Student: What surface does the binder cover on this DUF3892 domain-containing protein from Pseudorhodoferax?

Target: MAEYRVTALRYVNQELIAVLMGQAAGSGGDWTQEPQEARVPEVVARIEAGDTVRALLRDGSQVDVGPALKVVTDEQGHKTLALDNAPSDCLELSDLERF

Starting minibinder: GLKRLRVNAFLTVRFEGEPEPRRFVQRFDFTDYPPPSVAAFPRSPAFPRTERAARIGAELYADFHGLTVREVTVRLEARPQ

Here is the predicted structure of the unmutated complex.
């Protein structure tokens, strides 16, 4: 089981197309694989294979590991991504940094 | 987080087999220290880099939807964050 972290998102209009995703080296900020562009189907495949993908949240100079991503189905039946967090957290995947 | 410059990319994309172009919007957040100002952005290295990123976004969208890009026109608009 591997852990990945997403640092930024690419939307075209309202559709998530790609992310910047790196492989975490542990609980710290180190990478065994530096963030690189990954298309949404690749991220879906890693989650469905049992890997963990988390958002990385940036607040000034502070970087925190955020909630996990989960696979959801859009209105057209296509698999996409959302944050696996409580609605009261008031954080949506679309709120993250865009690249 | 702190975002010092936001750039919107407005794209007009013509796809093979479609009579009318489609319009898209992409957003880019610049958190580099220090980011260019709004006034400096058009002459900065960030301008051509952002234009290239927007064109890549159009190609990724096209691949995802099984479309073929014939032409892309990009307009960038920078705003303070």
């Amino acid at each position: 089981m591997a852990e990945y972290r997403v640092t930024a998102l690419r939307y075209v209009n309202q559709e998530l197309i790609a992310v910047l995703m790196g492989q975490a080296a542990g609980s710290g900020g180190d990478w065994t694989q530096e963030p690189q562009e990954a298309r949404v189907p690749e991220v879906v495949a890693r989650i469905e294979a049992g890997d963990t993908v988390r958002a990385l949240l940036r607040d000034g100079s502070q970087v925190d590991v955020g909630p996990a991503l989960k696979v959801v189905t859009d209105e057209q039946g296509h698999k996409t991504l959302a944050l696996d967090n409580a609605p009261s957290d008031c954080l949506e995947l679309s709120d993250l940094e865009r690249f | 987080g702190l975002k010092r410059l936001r750039v919107n990319a407005f794209l007009t994309v013509r796809f093979e087999g479609e009579p009318e172009p489609r319009r898209f919007v992409q957003r880019f957040d610049f958190t580099d220290y220090p980011p260019p100002s709004v006034a400096a952005f058009p002459r900065s290295p960030a301008f051509p880099r952002t234009e290239r990123a927007a064109r890549i976004g159009a190609e990724l969208y096209a691949d995802f939807h099984g479309l073929t890009v014939r032409e892309v026109t990009v307009r960038l608009e920078a705003r303070p964050q």

Tutor: Its second helix lies across target strands bearing Val12, Glu15, Ile17 and Arg39. Its second strand makes backbone hydrogen bonds with target loop residues Asn13 and Arg98. All structures and outcomes here are computed predictions, untested by experiment. Each design modifies the best so far, the incumbent.

Student: Does R27E with G57M damage the interface?

Tutor: Yes, binding likely suffers greatly. Binder strand residue Arg27 rests against target Arg98 despite their like charges, while helix residue Gly57 grazes target Arg10 and Val12. Methionine might crowd that spot, but this design has no reliable pose, and neither swap can be singled out.

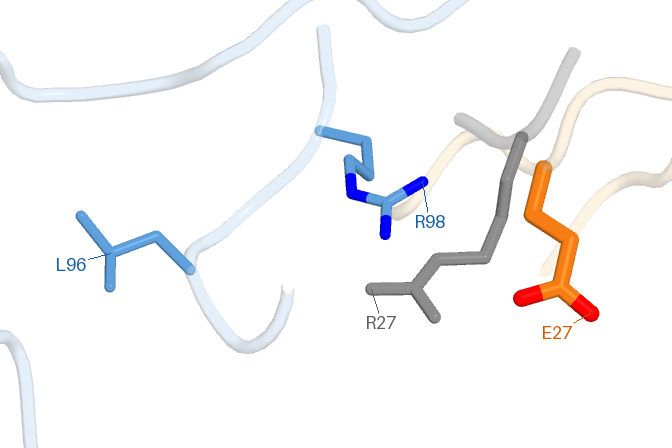
R27E overlaid on the earlier pose, with the old side chain gray, the new orange, and target Leu96 and Arg98 blue. Only one of the repeated predictions is pictured each time, with dashes for its possible hydrogen bonds; the text goes by what most predictions agree on, which may be fewer bonds.

Student: Should D29E keep, gain or lose binding?

Tutor: It likely loses a great deal. Binder strand residue Asp29 hydrogen-bonds to the backbone of target Arg98 through both its backbone and side chain. Glutamate yields no trustworthy pose despite keeping the charge, suggesting that length matters.

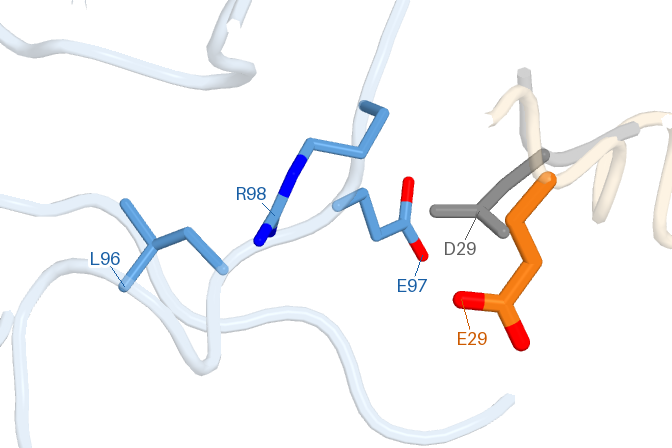
D29E beside target Leu96, Glu97 and Arg98.

Student: If the incumbent acquires D29T, which way does binding move?

Tutor: Sharply downward, most likely, and again the binder cannot be placed confidently. Neutral, branched threonine may be unable to reproduce aspartate's bonding to target Arg98.

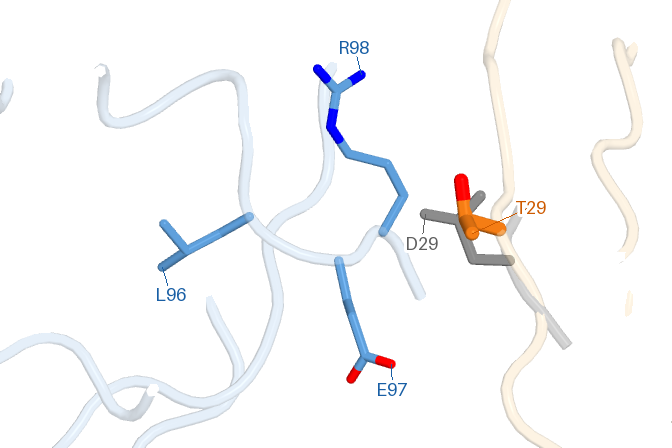
D29T beside target Leu96, Glu97 and Arg98.

Student: Does Y61W match, exceed or fall short of the incumbent?

Tutor: It exceeds it in predicted binding and becomes the incumbent. On the binder's helix, tyrosine lies against target Val12. Tryptophan keeps that contact, reaches target Ile17 and hydrogen-bonds to Glu15. Its larger ring and NH donor seem to suit this greasy patch with an acidic edge.

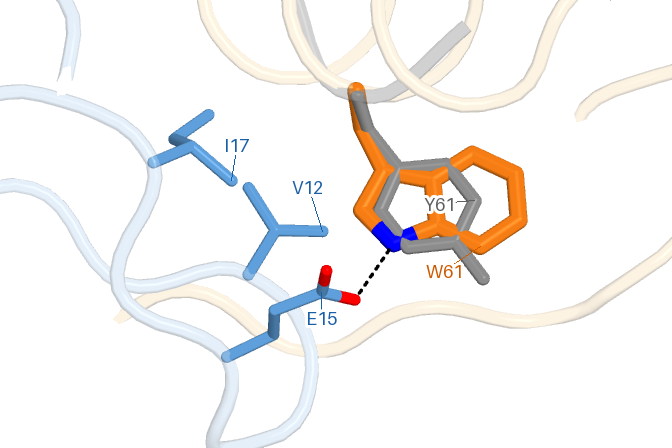
Y61W with target Val12, Glu15 and Ile17.

Student: Would R27F plus D29E make the complex more or less stable?

Tutor: Much less stable, by prediction. Both original binder residues touch target Arg98, and no dependable pose shows what replaces those contacts. D29E is already harmful alone, so phenylalanine's effect is unclear.

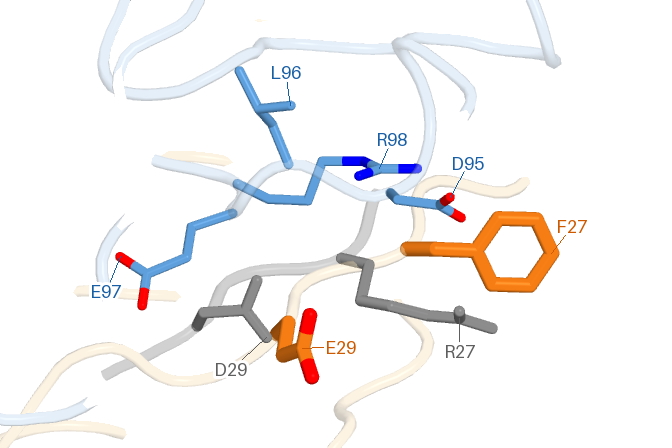
R27F and D29E near target Asp95 through Arg98.

Student: What would you expect from V25R with L60I?

Tutor: Probably stronger binding, so both carry forward. Binder strand position 25 bonds to target Asn13 through its backbone, which arginine preserves. On the helix, isoleucine meets target Ile17 and Arg39 just as leucine does. Binder Asp29 and Trp61 actually lose packing against target Glu97 and Ile17, respectively, so the contacts don't explain the gain.

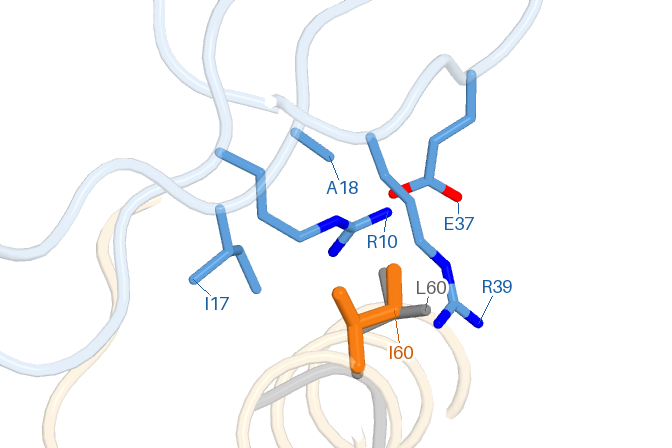
L60I with target Ile17, Glu37 and Arg39.

Student: Does F28L harm the interface?

Tutor: Yes, binding likely suffers badly. Either residue on the binder's strand touches target Phe99, and binder Ile56 even gains contact with target Arg10. Perhaps a flat aromatic ring fits Phe99 better than branched leucine.

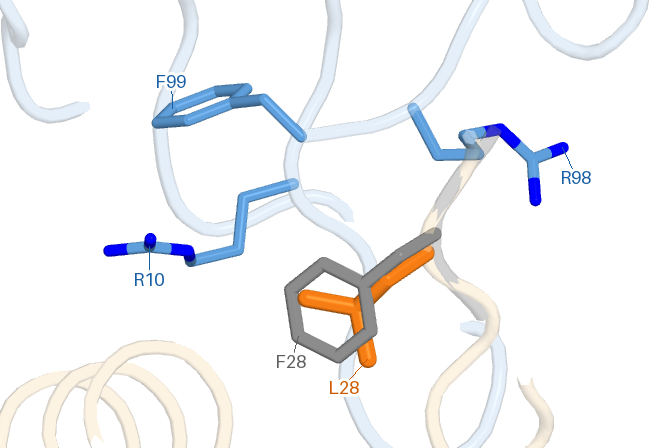
F28L with target Arg10, Arg98 and Phe99.

Student: Is reverting with W61Y expected to keep, gain or lose binding?

Tutor: A large loss is likely. Tyrosine touches target Val12 and Glu15 but lacks tryptophan's hydrogen bond to Glu15, which may matter in this incumbent.

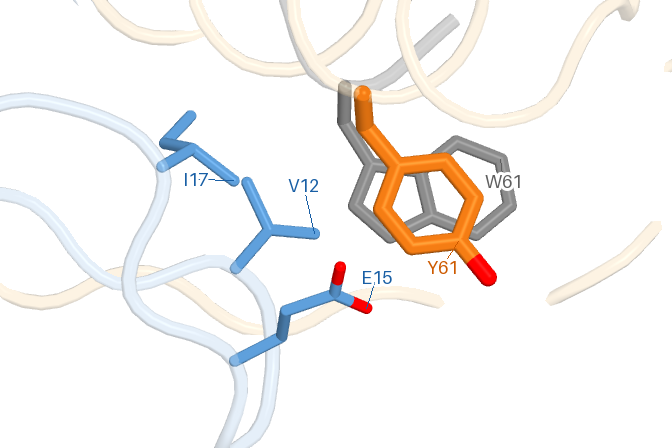
W61Y with target Val12, Glu15 and Ile17.

Student: Where would A53E take binding?

Tutor: Far downward, most likely. Binder helix residue Ala53 hydrogen-bonds through its backbone to target Arg10. Glutamate substitutes a salt bridge, and binder Trp61 regains target Ile17, but binder Arg25 loses one hydrogen bond to target Asn13. The new charge pair may not repay the lost bonds.

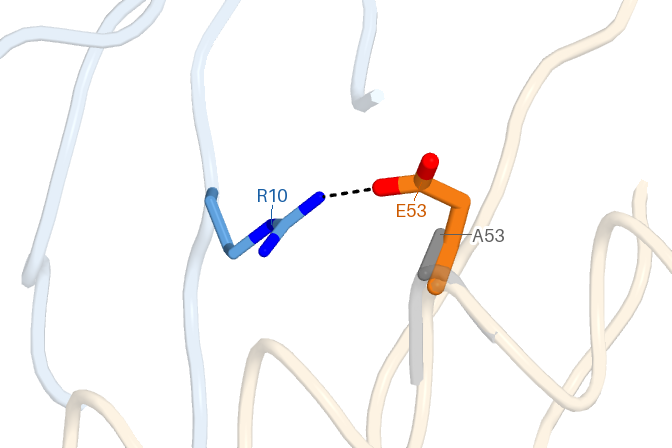
A53E beside target Arg10.

Student: How does F24D with D29E compare with the incumbent?

Tutor: It is predicted to fall far short, with no credible pose. Binder strand residue Phe24 covers target Val12 and Asn13, and aspartate would put charge against nonpolar valine. However, D29E could explain the loss by itself.

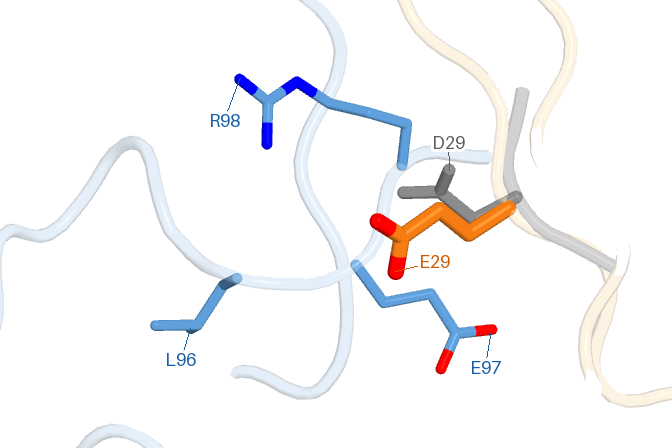
D29E near target Leu96, Glu97 and Arg98.

Student: With F64L, is the complex more or less stable?

Tutor: More stable, as modelled, making this the incumbent. Binder helix position 64 trades contact with target Glu15 for Ile17 and Pro41, while binder Trp61 also regains target Ile17. Leucine appears to nestle better among these nonpolar neighbours.

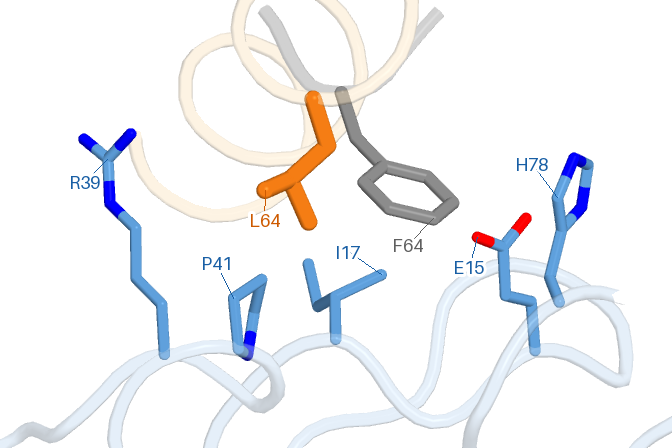
F64L with target Glu15, Ile17 and Pro41.

Student: What might I60A do to binding strength?

Tutor: Probably weaken it greatly. Isoleucine sits against target Ile17 and Arg39, which alanine scarcely reaches. That presumably leaves a gap under the helix, uncompensated by a new hydrogen bond from binder Thr31 to target Arg58.

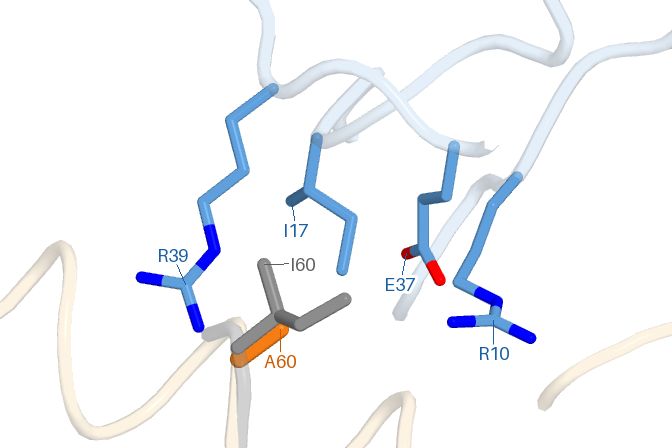
I60A with target Ile17, Glu37 and Arg39.

Student: Does F28H with I56D damage the interface?

Tutor: No, binding likely holds, though the incumbent stays. Histidine keeps a ring against target Phe99 and hydrogen-bonds to its backbone, consistent with an aromatic preference. Binder helix position 56 only brushes the target either way. Hydrogen bonds from binder Thr31 to target Glu97 and binder Ala53 to target Arg10 disappear, so gains and losses may cancel.

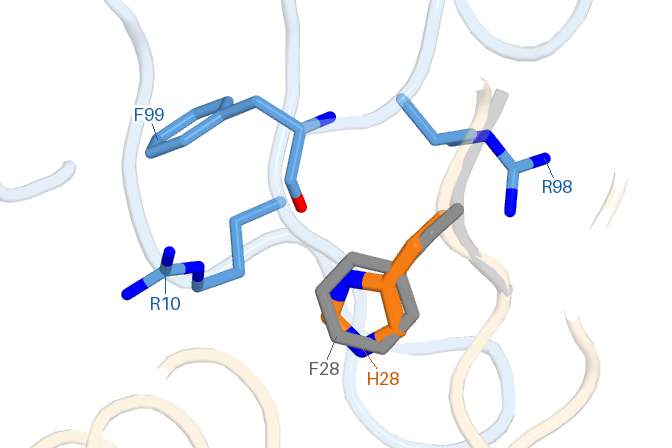
F28H with target Arg10, Arg98 and Phe99.

Student: Should F30L with D32G keep, gain or lose binding?

Tutor: Likely keep it, and neither swap is adopted. These binder strand and loop positions make no lasting target contact before or after. Binder Thr31 loses its hydrogen bond to target Glu97, apparently at little cost.

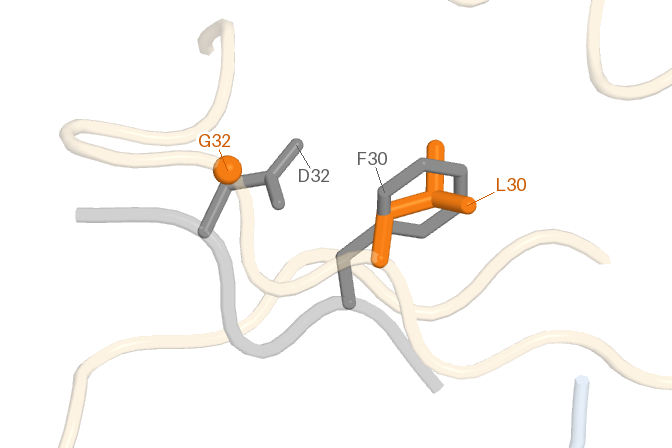
F30L and D32G, with no target residue close enough to draw.

Student: Which way does binding move with R27M?

Tutor: Probably nowhere, so arginine stays. Methionine removes the like-charge pairing with target Arg98 but only skims it and Phe99. Reduced repulsion may offset reduced packing.

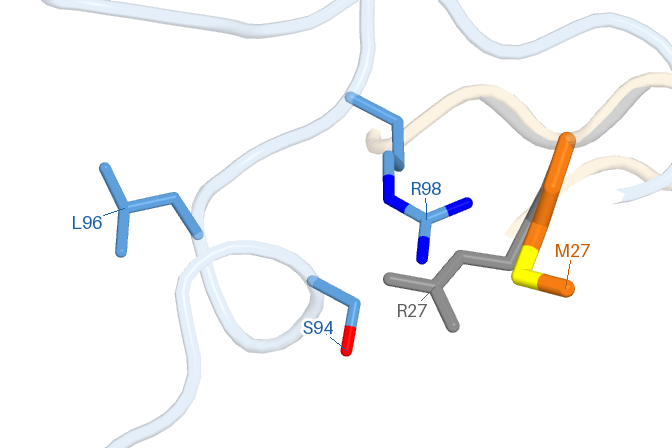
R27M near target Ser94, Leu96 and Arg98.

Student: Does R4E with D29N match, exceed or trail the incumbent?

Tutor: It trails far behind in predicted binding. Binder loop position 4 has no steady target contact either way. Asparagine keeps a side-chain hydrogen bond to target Arg98 but loses the backbone pairing and the packing there and on Glu97. Binder Arg27 also leaves target Arg98, although the helix gains some contacts. This points toward D29N without isolating it.

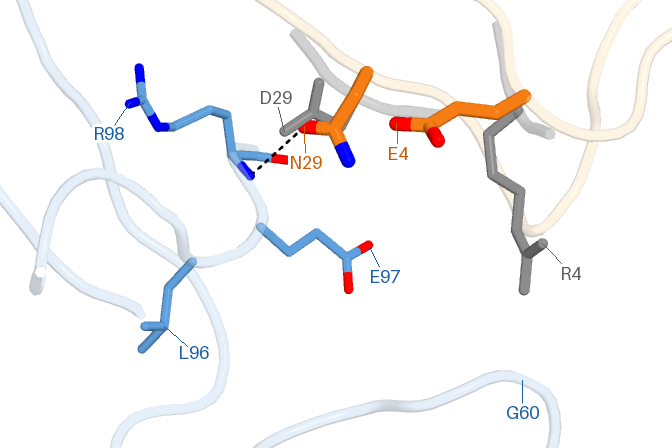
R4E and D29N with target Gly60, Glu97 and Arg98.

Student: Would W61Y, now alongside binder Leu64, change the complex's stability?

Tutor: It is predicted to be about equally stable, and tryptophan stays. Tyrosine touches target Val12 and Glu15, giving up the hydrogen bond and Ile17, while binder Asp63 gains packing against target Arg39. The same swap is costly alongside binder Phe64, so leucine's coverage of target Ile17 may make tryptophan less necessary.

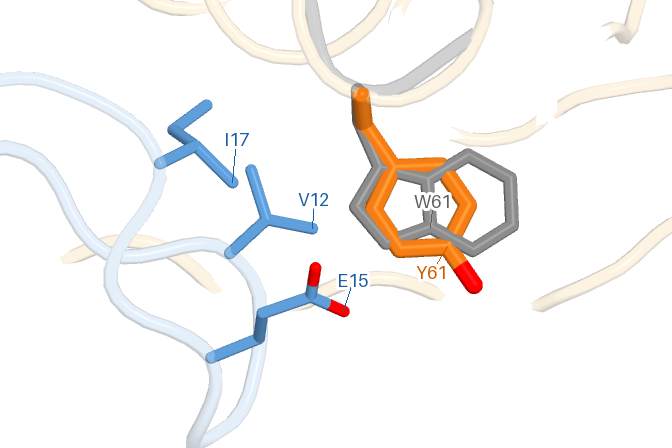
W61Y beside target Val12, Glu15 and Ile17.

Student: What, if anything, should T31N do to binding?

Tutor: Probably nothing, so threonine stays. In this binder loop, asparagine keeps the hydrogen bond to target Glu97 and sheds packing that seems dispensable.

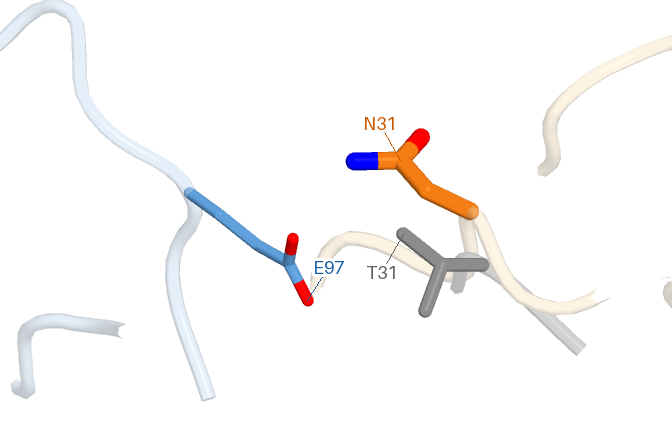
T31N beside target Glu97.

Student: Which design is best overall?

Tutor: The one carrying V25R, L60I, Y61W and F64L. It has a confidently modelled interface and is predicted to bind far better than the start.

Its sequence: GLKRLRVNAFLTVRFEGEPEPRRFRQRFDFTDYPPPSVAAFPRSPAFPRTERAARIGAEIWADLHGLTVREVTVRLEARPQ

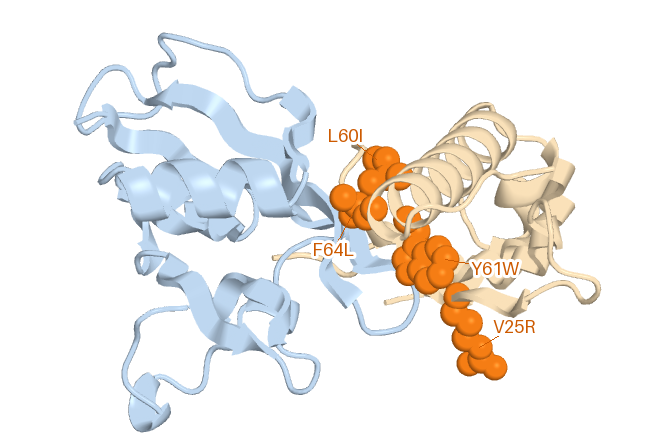
The final complex, with the target pale blue, the binder pale orange and side chains changed from the start as orange spheres.

Student: What does this target want from a binder?

Tutor: The predictions favor a strand whose backbone pairs with target Asn13 and Arg98, through binder positions 25 and 29. They favor aspartate at 29 and an aromatic ring at 28, facing target Phe99.

On the binder's helix, they favor nonpolar cover for target Val12, Ile17 and Pro41: isoleucine at 60, leucine at 64 and tryptophan at 61, where tyrosine also serves once Leu64 is present. Binder positions 30 to 32 look tolerant.

They argue against replacing Asp29 even with similar residues, putting leucine at 28, shrinking 60 to alanine, or trading Ala53's backbone hydrogen bond for a salt bridge.